# Fitting a minibinder to a bacterial Rrf2 family regulator

This site on a bacterial Rrf2 family transcriptional regulator posed a mixed chemical problem. Leucines, isoleucines and valines on its helices offered a greasy surface, bordered by charged side chains and by loops with exposed backbone. A binder had to cover the first without stranding the polar groups around it. All structures and binding outcomes here were computed predictions, and none was measured experimentally.

Target sequence: MMAKLVKFSESASLGIHAMIVLASRHGQLVPLKEIASALSASEAHLSKVLQRLHKSELLKATRGPLGGYALTREPKEISLLEVYQAIEGPLHPRSCLFSMPVCTGMACELGAFVGDLEERLRDKLANTTLADLVQG

Starting minibinder, 67 residues: GDDDDDDVNELRYFLAFFMFLDFVDLRKKERENGNGEDVREFFRAFIKAGDRYAREFFFRFFRIFAA

The predicted pose of the binder on its target:
Amino acid sequence: MMAKLVKFSESASLGIHAMIVLASRHGQLVPLKEIASALSASEAHLSKVLQRLHKSELLKATRGPLGGYALTREPKEISLLEVYQAIEGPLHPRSCLFSMPVCTGMACELGAFVGDLEERLRDKLANTTLADLVQG
Amino acid sequence: GDDDDDDVNELRYFLAFFMFLDFVDLRKKERENGNGEDVREFFRAFIKAGDRYAREFFFRFFRIFAA
Repeated sequence: MMAKLVKFSESASLGIHAMIVLASRHGQLVPLKEIASALSASEAHLSKVLQRLHKSELLKATRGPLGGYALTREPKEISLLEVYQAIEGPLHPRSCLFSMPVCTGMACELGAFVGDLEERLRDKLANTTLADLVQG
Repeated sequence: GDDDDDDVNELRYFLAFFMFLDFVDLRKKERENGNGEDVREFFRAFIKAGDRYAREFFFRFFRIFAA
């Protein structure tokens, strides 16, 4: 049985960048087409990702020809962990890279390395806000 | 096969994102020190290393701020 790494998909990448777009233009409604243009992304794919972010209440959508998307909170109040989890689901406490017993008789260096990476990633995501990314 | 390629692509995005966050931290440190050369060297070396997923991730980020 194959162990799973922390999942990080194109949708997660797109969602994080879309939230950065909205944070950089905080206070404005940003239309789907404008976000897609800024990211060189398919409107269809972006629309699906924005729906997940909307369902998690990270952004709000306004309908109509003057409509668009905006953040629901200040950029400094929204962590990358929240954005990641809205796309990929809850980040599990630990994933093992392999299901085989690599810990027996040898240092469990690979399992420890993977666990350390996942903890570091979770910490970075939790401690990085959208404000940190846009204030560059 | 093809499923192995999907797993590799996810790992590449994971590593690209992790490296991006390190870049953000490095940039903050270099701004405090008043020296931007290390950030530019990191970026040049990173781009030259040639991982397309890492380049695409960074490219999208910088496009957001291009006027």

The binder met the target with helices 1 and 3. Each trial made replacements in the best design so far, called the reference, and was compared with it.

## Helix 1 and the target's N-terminal loop

Trial 1 combined F14I + F17N in helix 1, and predicted affinity was lower. Binder F14 had lain against target V6, L117 and L121, and binder F17 against F8, I16, L121 and L125. The variant could not be placed reliably. Burying an amide among those nonpolar residues was a plausible cost, although the two replacements were not separated.

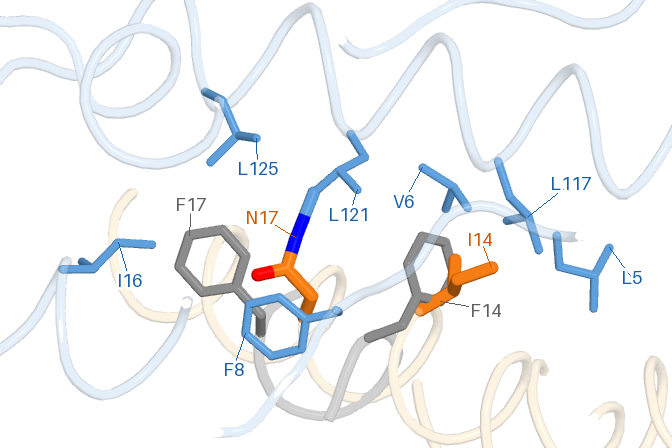
F14I + F17N near target V6, F8, L117 and L121, with old side chains gray, new ones orange and target residues blue. Here and below, any dashes link polar atoms that lie close in one sampled model; the discussion ignores those that don't recur across predictions.

Trial 2, Y13R in the same helix, outperformed the start in silico and became the reference. The tyrosine had simply rested on target F8. Arginine kept that contact, reached S9 and hydrogen-bonded to the F8 backbone, suggesting that a long side chain with a donor at its tip suited this loop.

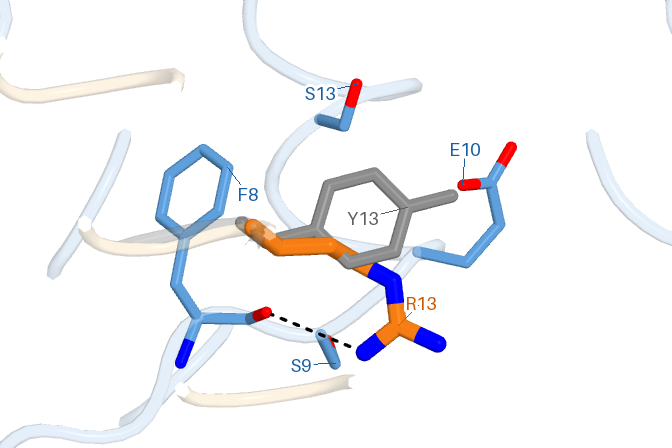
Y13R beside target F8, S9 and E10.

## The H17 patch and the loops around the site

With R31L + F57I in trial 3, computed binding went down sharply. Binder R31, in helix 1, had only grazed target Q135 and G136, whereas F57, in helix 3, had touched F8, S13 and H17 and made a backbone hydrogen bond with H17. No dependable complex emerged. Its richer contacts made F57 the likelier source of the loss.

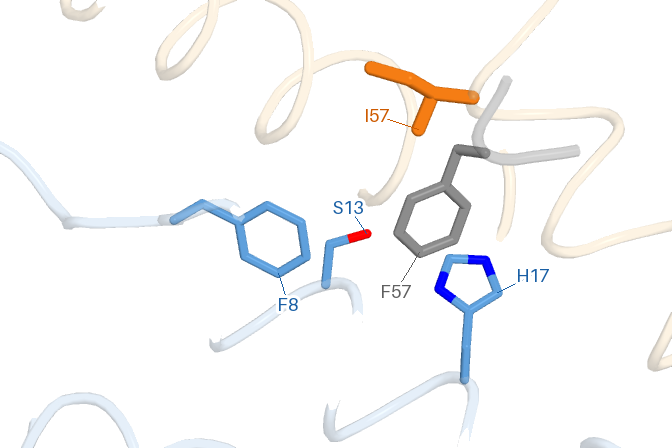
F57I beside target F8, S13 and H17.

Trial 4 introduced R13Q, which ranked worse. The arginine's hydrogen bond and contacts at target F8 and S9 gave way to an uncertain binding mode. Glutamine can also donate hydrogen bonds, so arginine's reach or charge probably mattered.

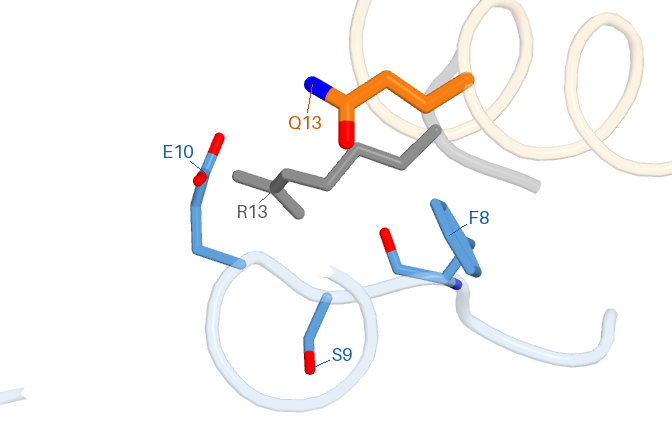
R13Q near target F8, S9 and E10.

## Helix 1 along the hydrophobic surface

In trial 5, F14L + F17L was predicted to improve binding, and both leucines were carried forward. Binder position 14 kept target V6 and exchanged L121 for F8; position 17 kept F8 and L121 but gave up I16 and L125. Elsewhere, binder E10 gained contact with target F8, binder F18 with L117, and binder L21 with T128. The smaller side chains may together have let the helix settle better while remaining nonpolar.

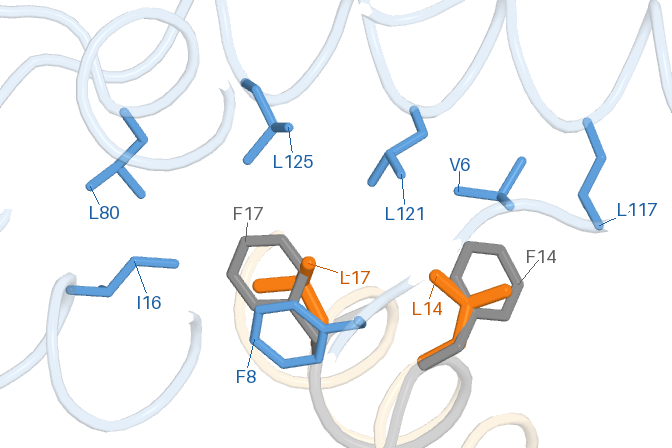
F14L + F17L among target V6, F8, I16, L121 and L125.

Trial 6, L17I + L21V, underperformed badly in silico. Binder L17 had touched target F8 and L121, and binder L21, a turn further along, K124, L125 and T128. The variant had no well-defined placement. Both new residues branch at the beta carbon, which is less favorable in a helix and alters side-chain reach, so hydrophobicity alone seemed insufficient.

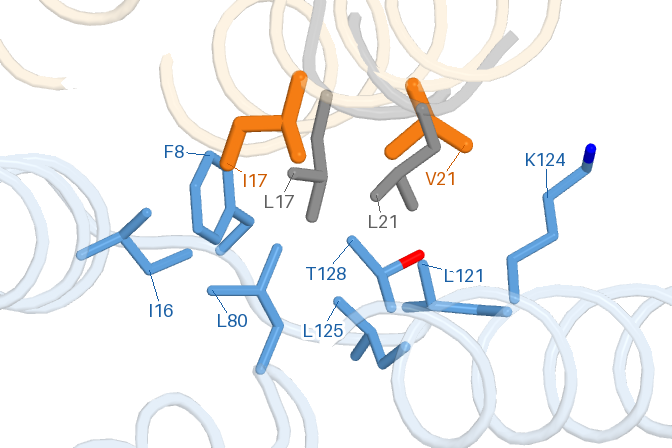
L17I + L21V laid onto the reference pose, near target F8, L121, K124 and L125.

## The two ends of the binding face

Predicted affinity was much lower for F20V + R27G in trial 7. In helix 1, binder F20 had covered target L133, and R27 had hydrogen-bonded to the backbone of D132, L133 and Q135. The prediction no longer settled on a complex. Lost nonpolar cover, lost donors or a helix loosened by glycine could each have contributed.

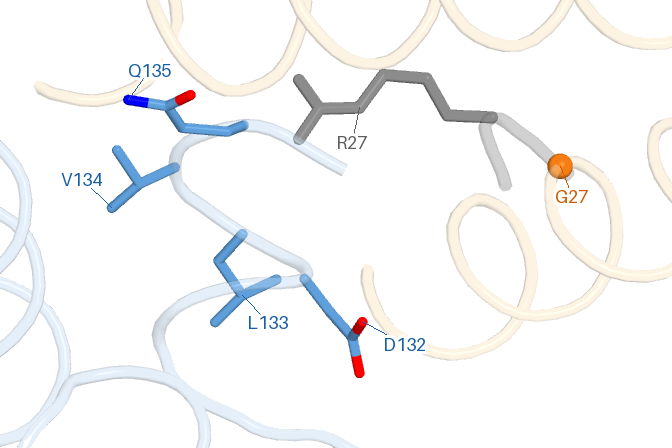
R27G beside target D132, L133 and Q135.

Trial 8, D2E, left computed binding essentially unchanged, and the reference stayed. Neither acid made a lasting target contact from the binder's N-terminal loop, so an extra methylene had little to act on.

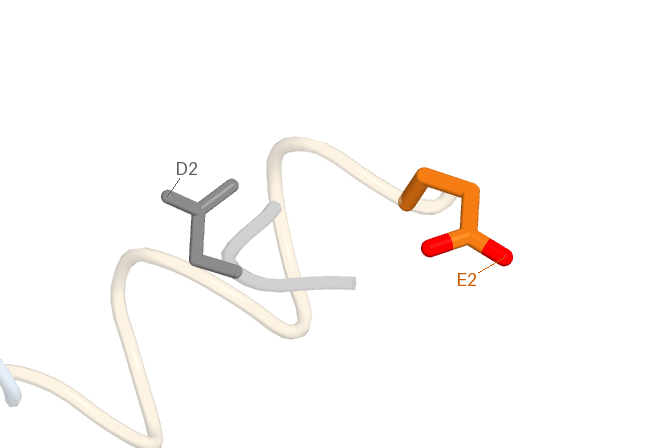
D2E, with the old binder laid onto the new pose and no target residue close enough to draw.

## Helix 3 against H17 and the L39 region

Trial 9 paired R60Q + R63T in helix 3 and was predicted to impair binding. Binder Q60 retained arginine's contact with target H17 and its hydrogen bond to the L39 backbone, but lost the salt bridge to E10 and the packing against L39. Binder R63 had hydrogen-bonded to target S40; threonine merely brushed A38, and binder L14 also lost contact with F8. Binder R13 picked up a salt bridge to target E10, and binder E56 no longer sat near that like charge, but these changes apparently did not compensate.

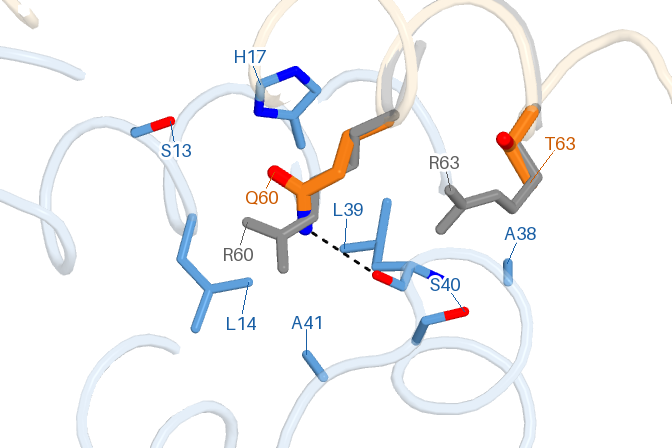
R60Q + R63T near target H17, A38, L39 and S40.

F57L alone, in trial 10, ranked far worse. The phenylalanine had spanned target F8, S13 and H17, and with leucine the binder could not be positioned with confidence. Together with trial 3, this suggested that the patch needed a broad, flat ring that an aliphatic side chain could not imitate.

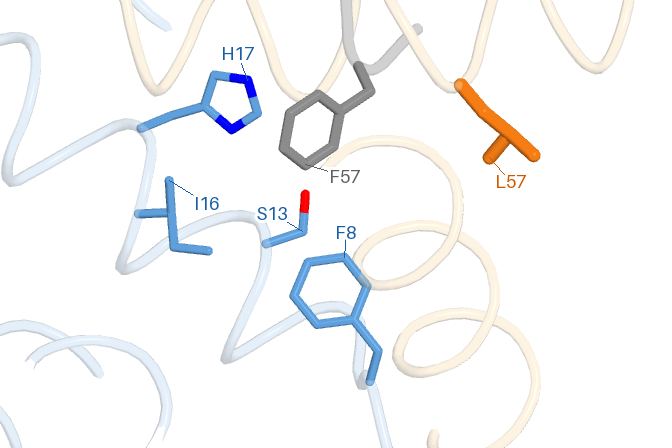
F57L laid onto the reference pose, beside target F8, S13 and H17.

## The length of helix 1

Trial 11 brought L17P + R27Y, and computed binding fell steeply. Binder L17 had faced target F8 and L121, while R27 had bonded to the backbone around L133; the variant yielded no trustworthy pose. Proline lacks the amide hydrogen a helix needs, and tyrosine cannot match arginine's array of donors, so either could have been responsible.

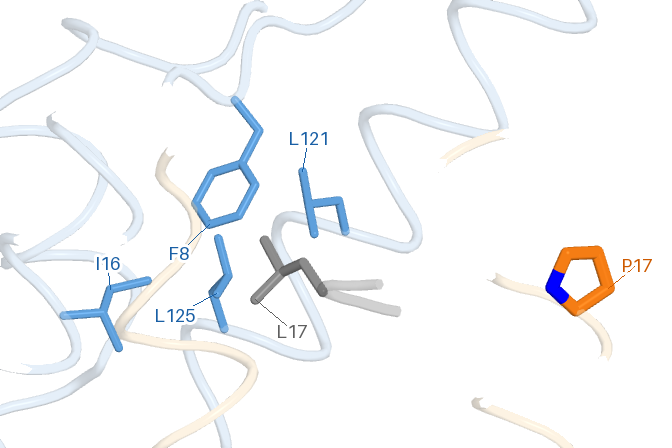
L17P laid onto the reference pose, near target F8, I16, L121 and L125.

For E10N in trial 12, predicted affinity was higher, making this the new reference. Binder E10, early in helix 1, had touched target K7 and F8 and hydrogen-bonded to the F8 backbone, but lay near the like charge of target E88. Asparagine kept the K7 contact and bonded to the backbone of both V6 and F8, while binder L11 and L14 gained contact with target L5. A neutral amide, able to donate and accept, probably matched the loop better while removing the repulsion.

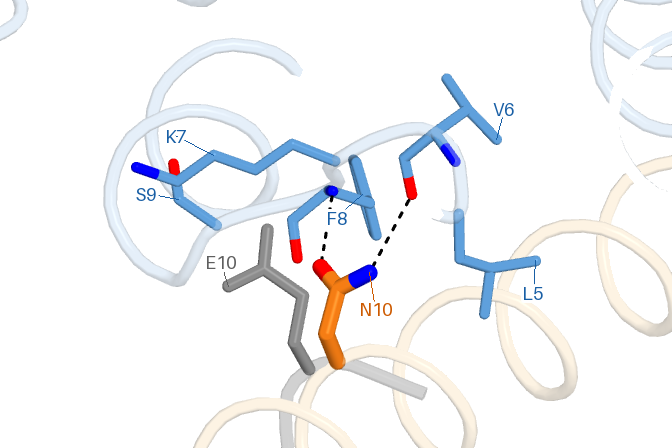
E10N beside target L5, V6, K7 and F8.

Trial 13, L21F, ranked far below that reference. The ring kept leucine's contacts with target K124, L125 and T128 and added L80. Helix 3 also gained contacts, from binder F61 to target H17 and F65 to L133. However, binder F18 and D22 lost their packing and salt bridge, respectively, with target K124, and R27 lost its bond to the L133 backbone. The extra bulk seemed to displace its neighbors.

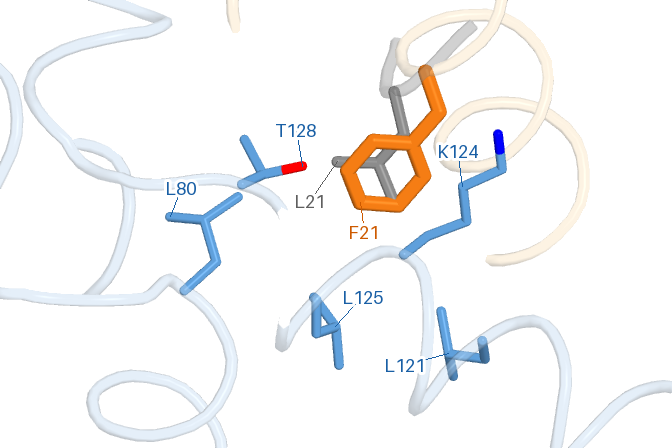
L21F among target L80, K124, L125 and T128.

Trial 14 tested L21F + A66L, which was also predicted to impair binding severely. Binder A66, in the C-terminal tail, had made no steady contact, and L21's fit against target K124, L125 and T128 gave way to an unresolved pose. L21F had already produced a large loss alone, and the second replacement offered no rescue.

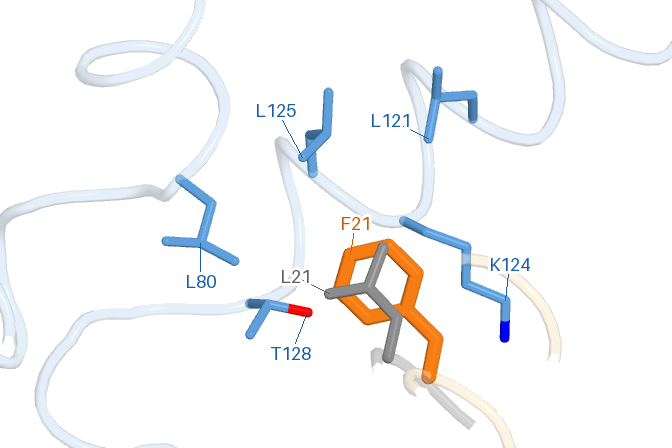
L21F near target L80, K124, L125 and T128.

With L14A in trial 15, the design underperformed in silico. Binder L14 had nestled against target L5, V6 and F8, whereas alanine only skimmed the latter two, and binder R13 lost contact with target E10. New contacts from binder L17 to target L125 and R63 to the A38 backbone did not offset this. A methyl group was probably too small to support the loop.

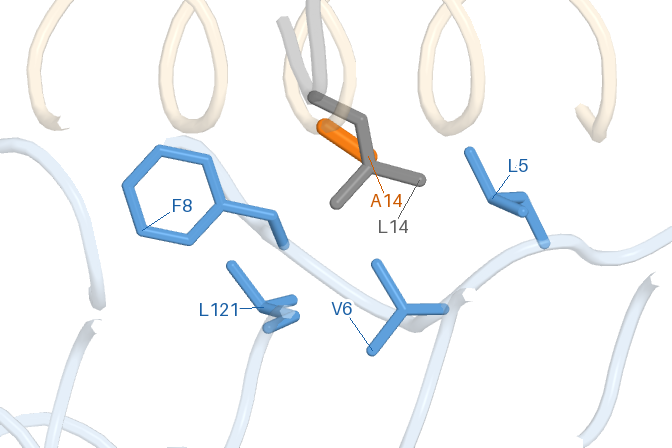
L14A near target L5, V6 and F8.

## The binder surface away from the target

Trial 16, G36R + F59R, ranked better and was kept. Neither position 36 in helix 2 nor position 59 in helix 3 touched the target consistently, before or after, so contacts did not explain the gain. Replacing a helical glycine or making the surface more polar might have helped the binder's own fold.

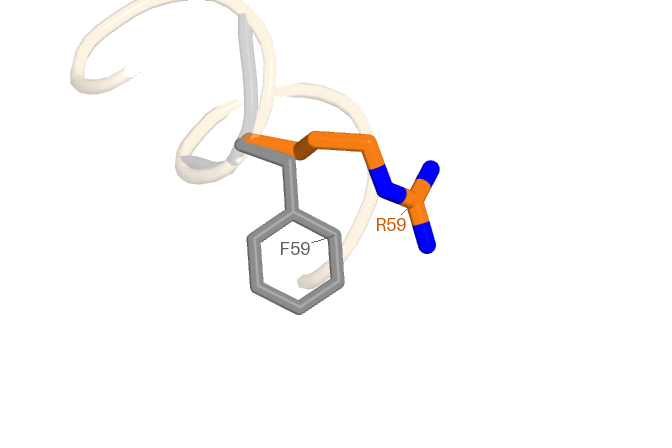
F59R, with no target residue close enough to draw.

## What this target wants

The best design overall carried E10N + Y13R + F14L + F17L + G36R + F59R. It ranked far better than the start, with a confidently predicted interface.

Final sequence: GDDDDDDVNNLRRLLALFMFLDFVDLRKKERENGNREDVREFFRAFIKAGDRYAREFFRRFFRIFAA

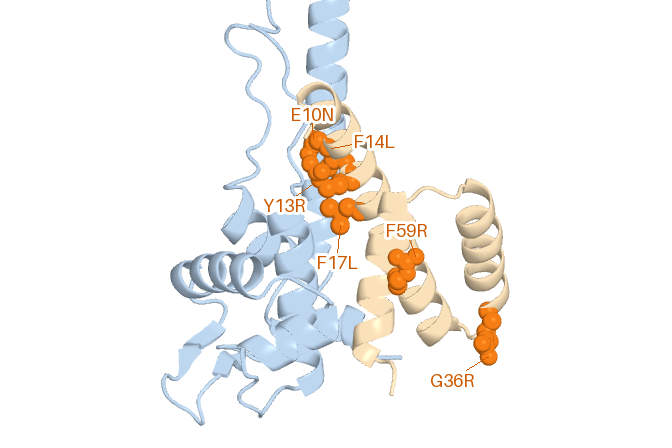
The final complex, with the target pale blue, the binder pale orange and side chains differing from the start as orange spheres.

The predictions favored a nonpolar face of carefully matched size on binder helix 1. Leucines at 14 and 17, introduced together, met target L5, V6, F8 and L121, and leucine at 21 fitted against K124, L125 and T128. On helix 3, position 57 wanted phenylalanine across target F8, S13 and H17. Binder F18, F61, I64 and F65 extended the nonpolar cover but were never varied.

Around that core, the predictions favored side chains that hydrogen-bond to target backbone, most clearly asparagine at binder position 10 and arginine at 13. Binder R27, R60 and R63 played similar roles, though they were tested only in paired replacements. The untested binder D22 and D25 formed salt bridges with target K124.

The changes to avoid in the binder were an acid at 10, glutamine at 13, alanine at 14, a bulky ring at 21 and an aliphatic residue at 57. Asparagine, isoleucine and proline at 17 were also suspect, though each appeared only alongside another replacement.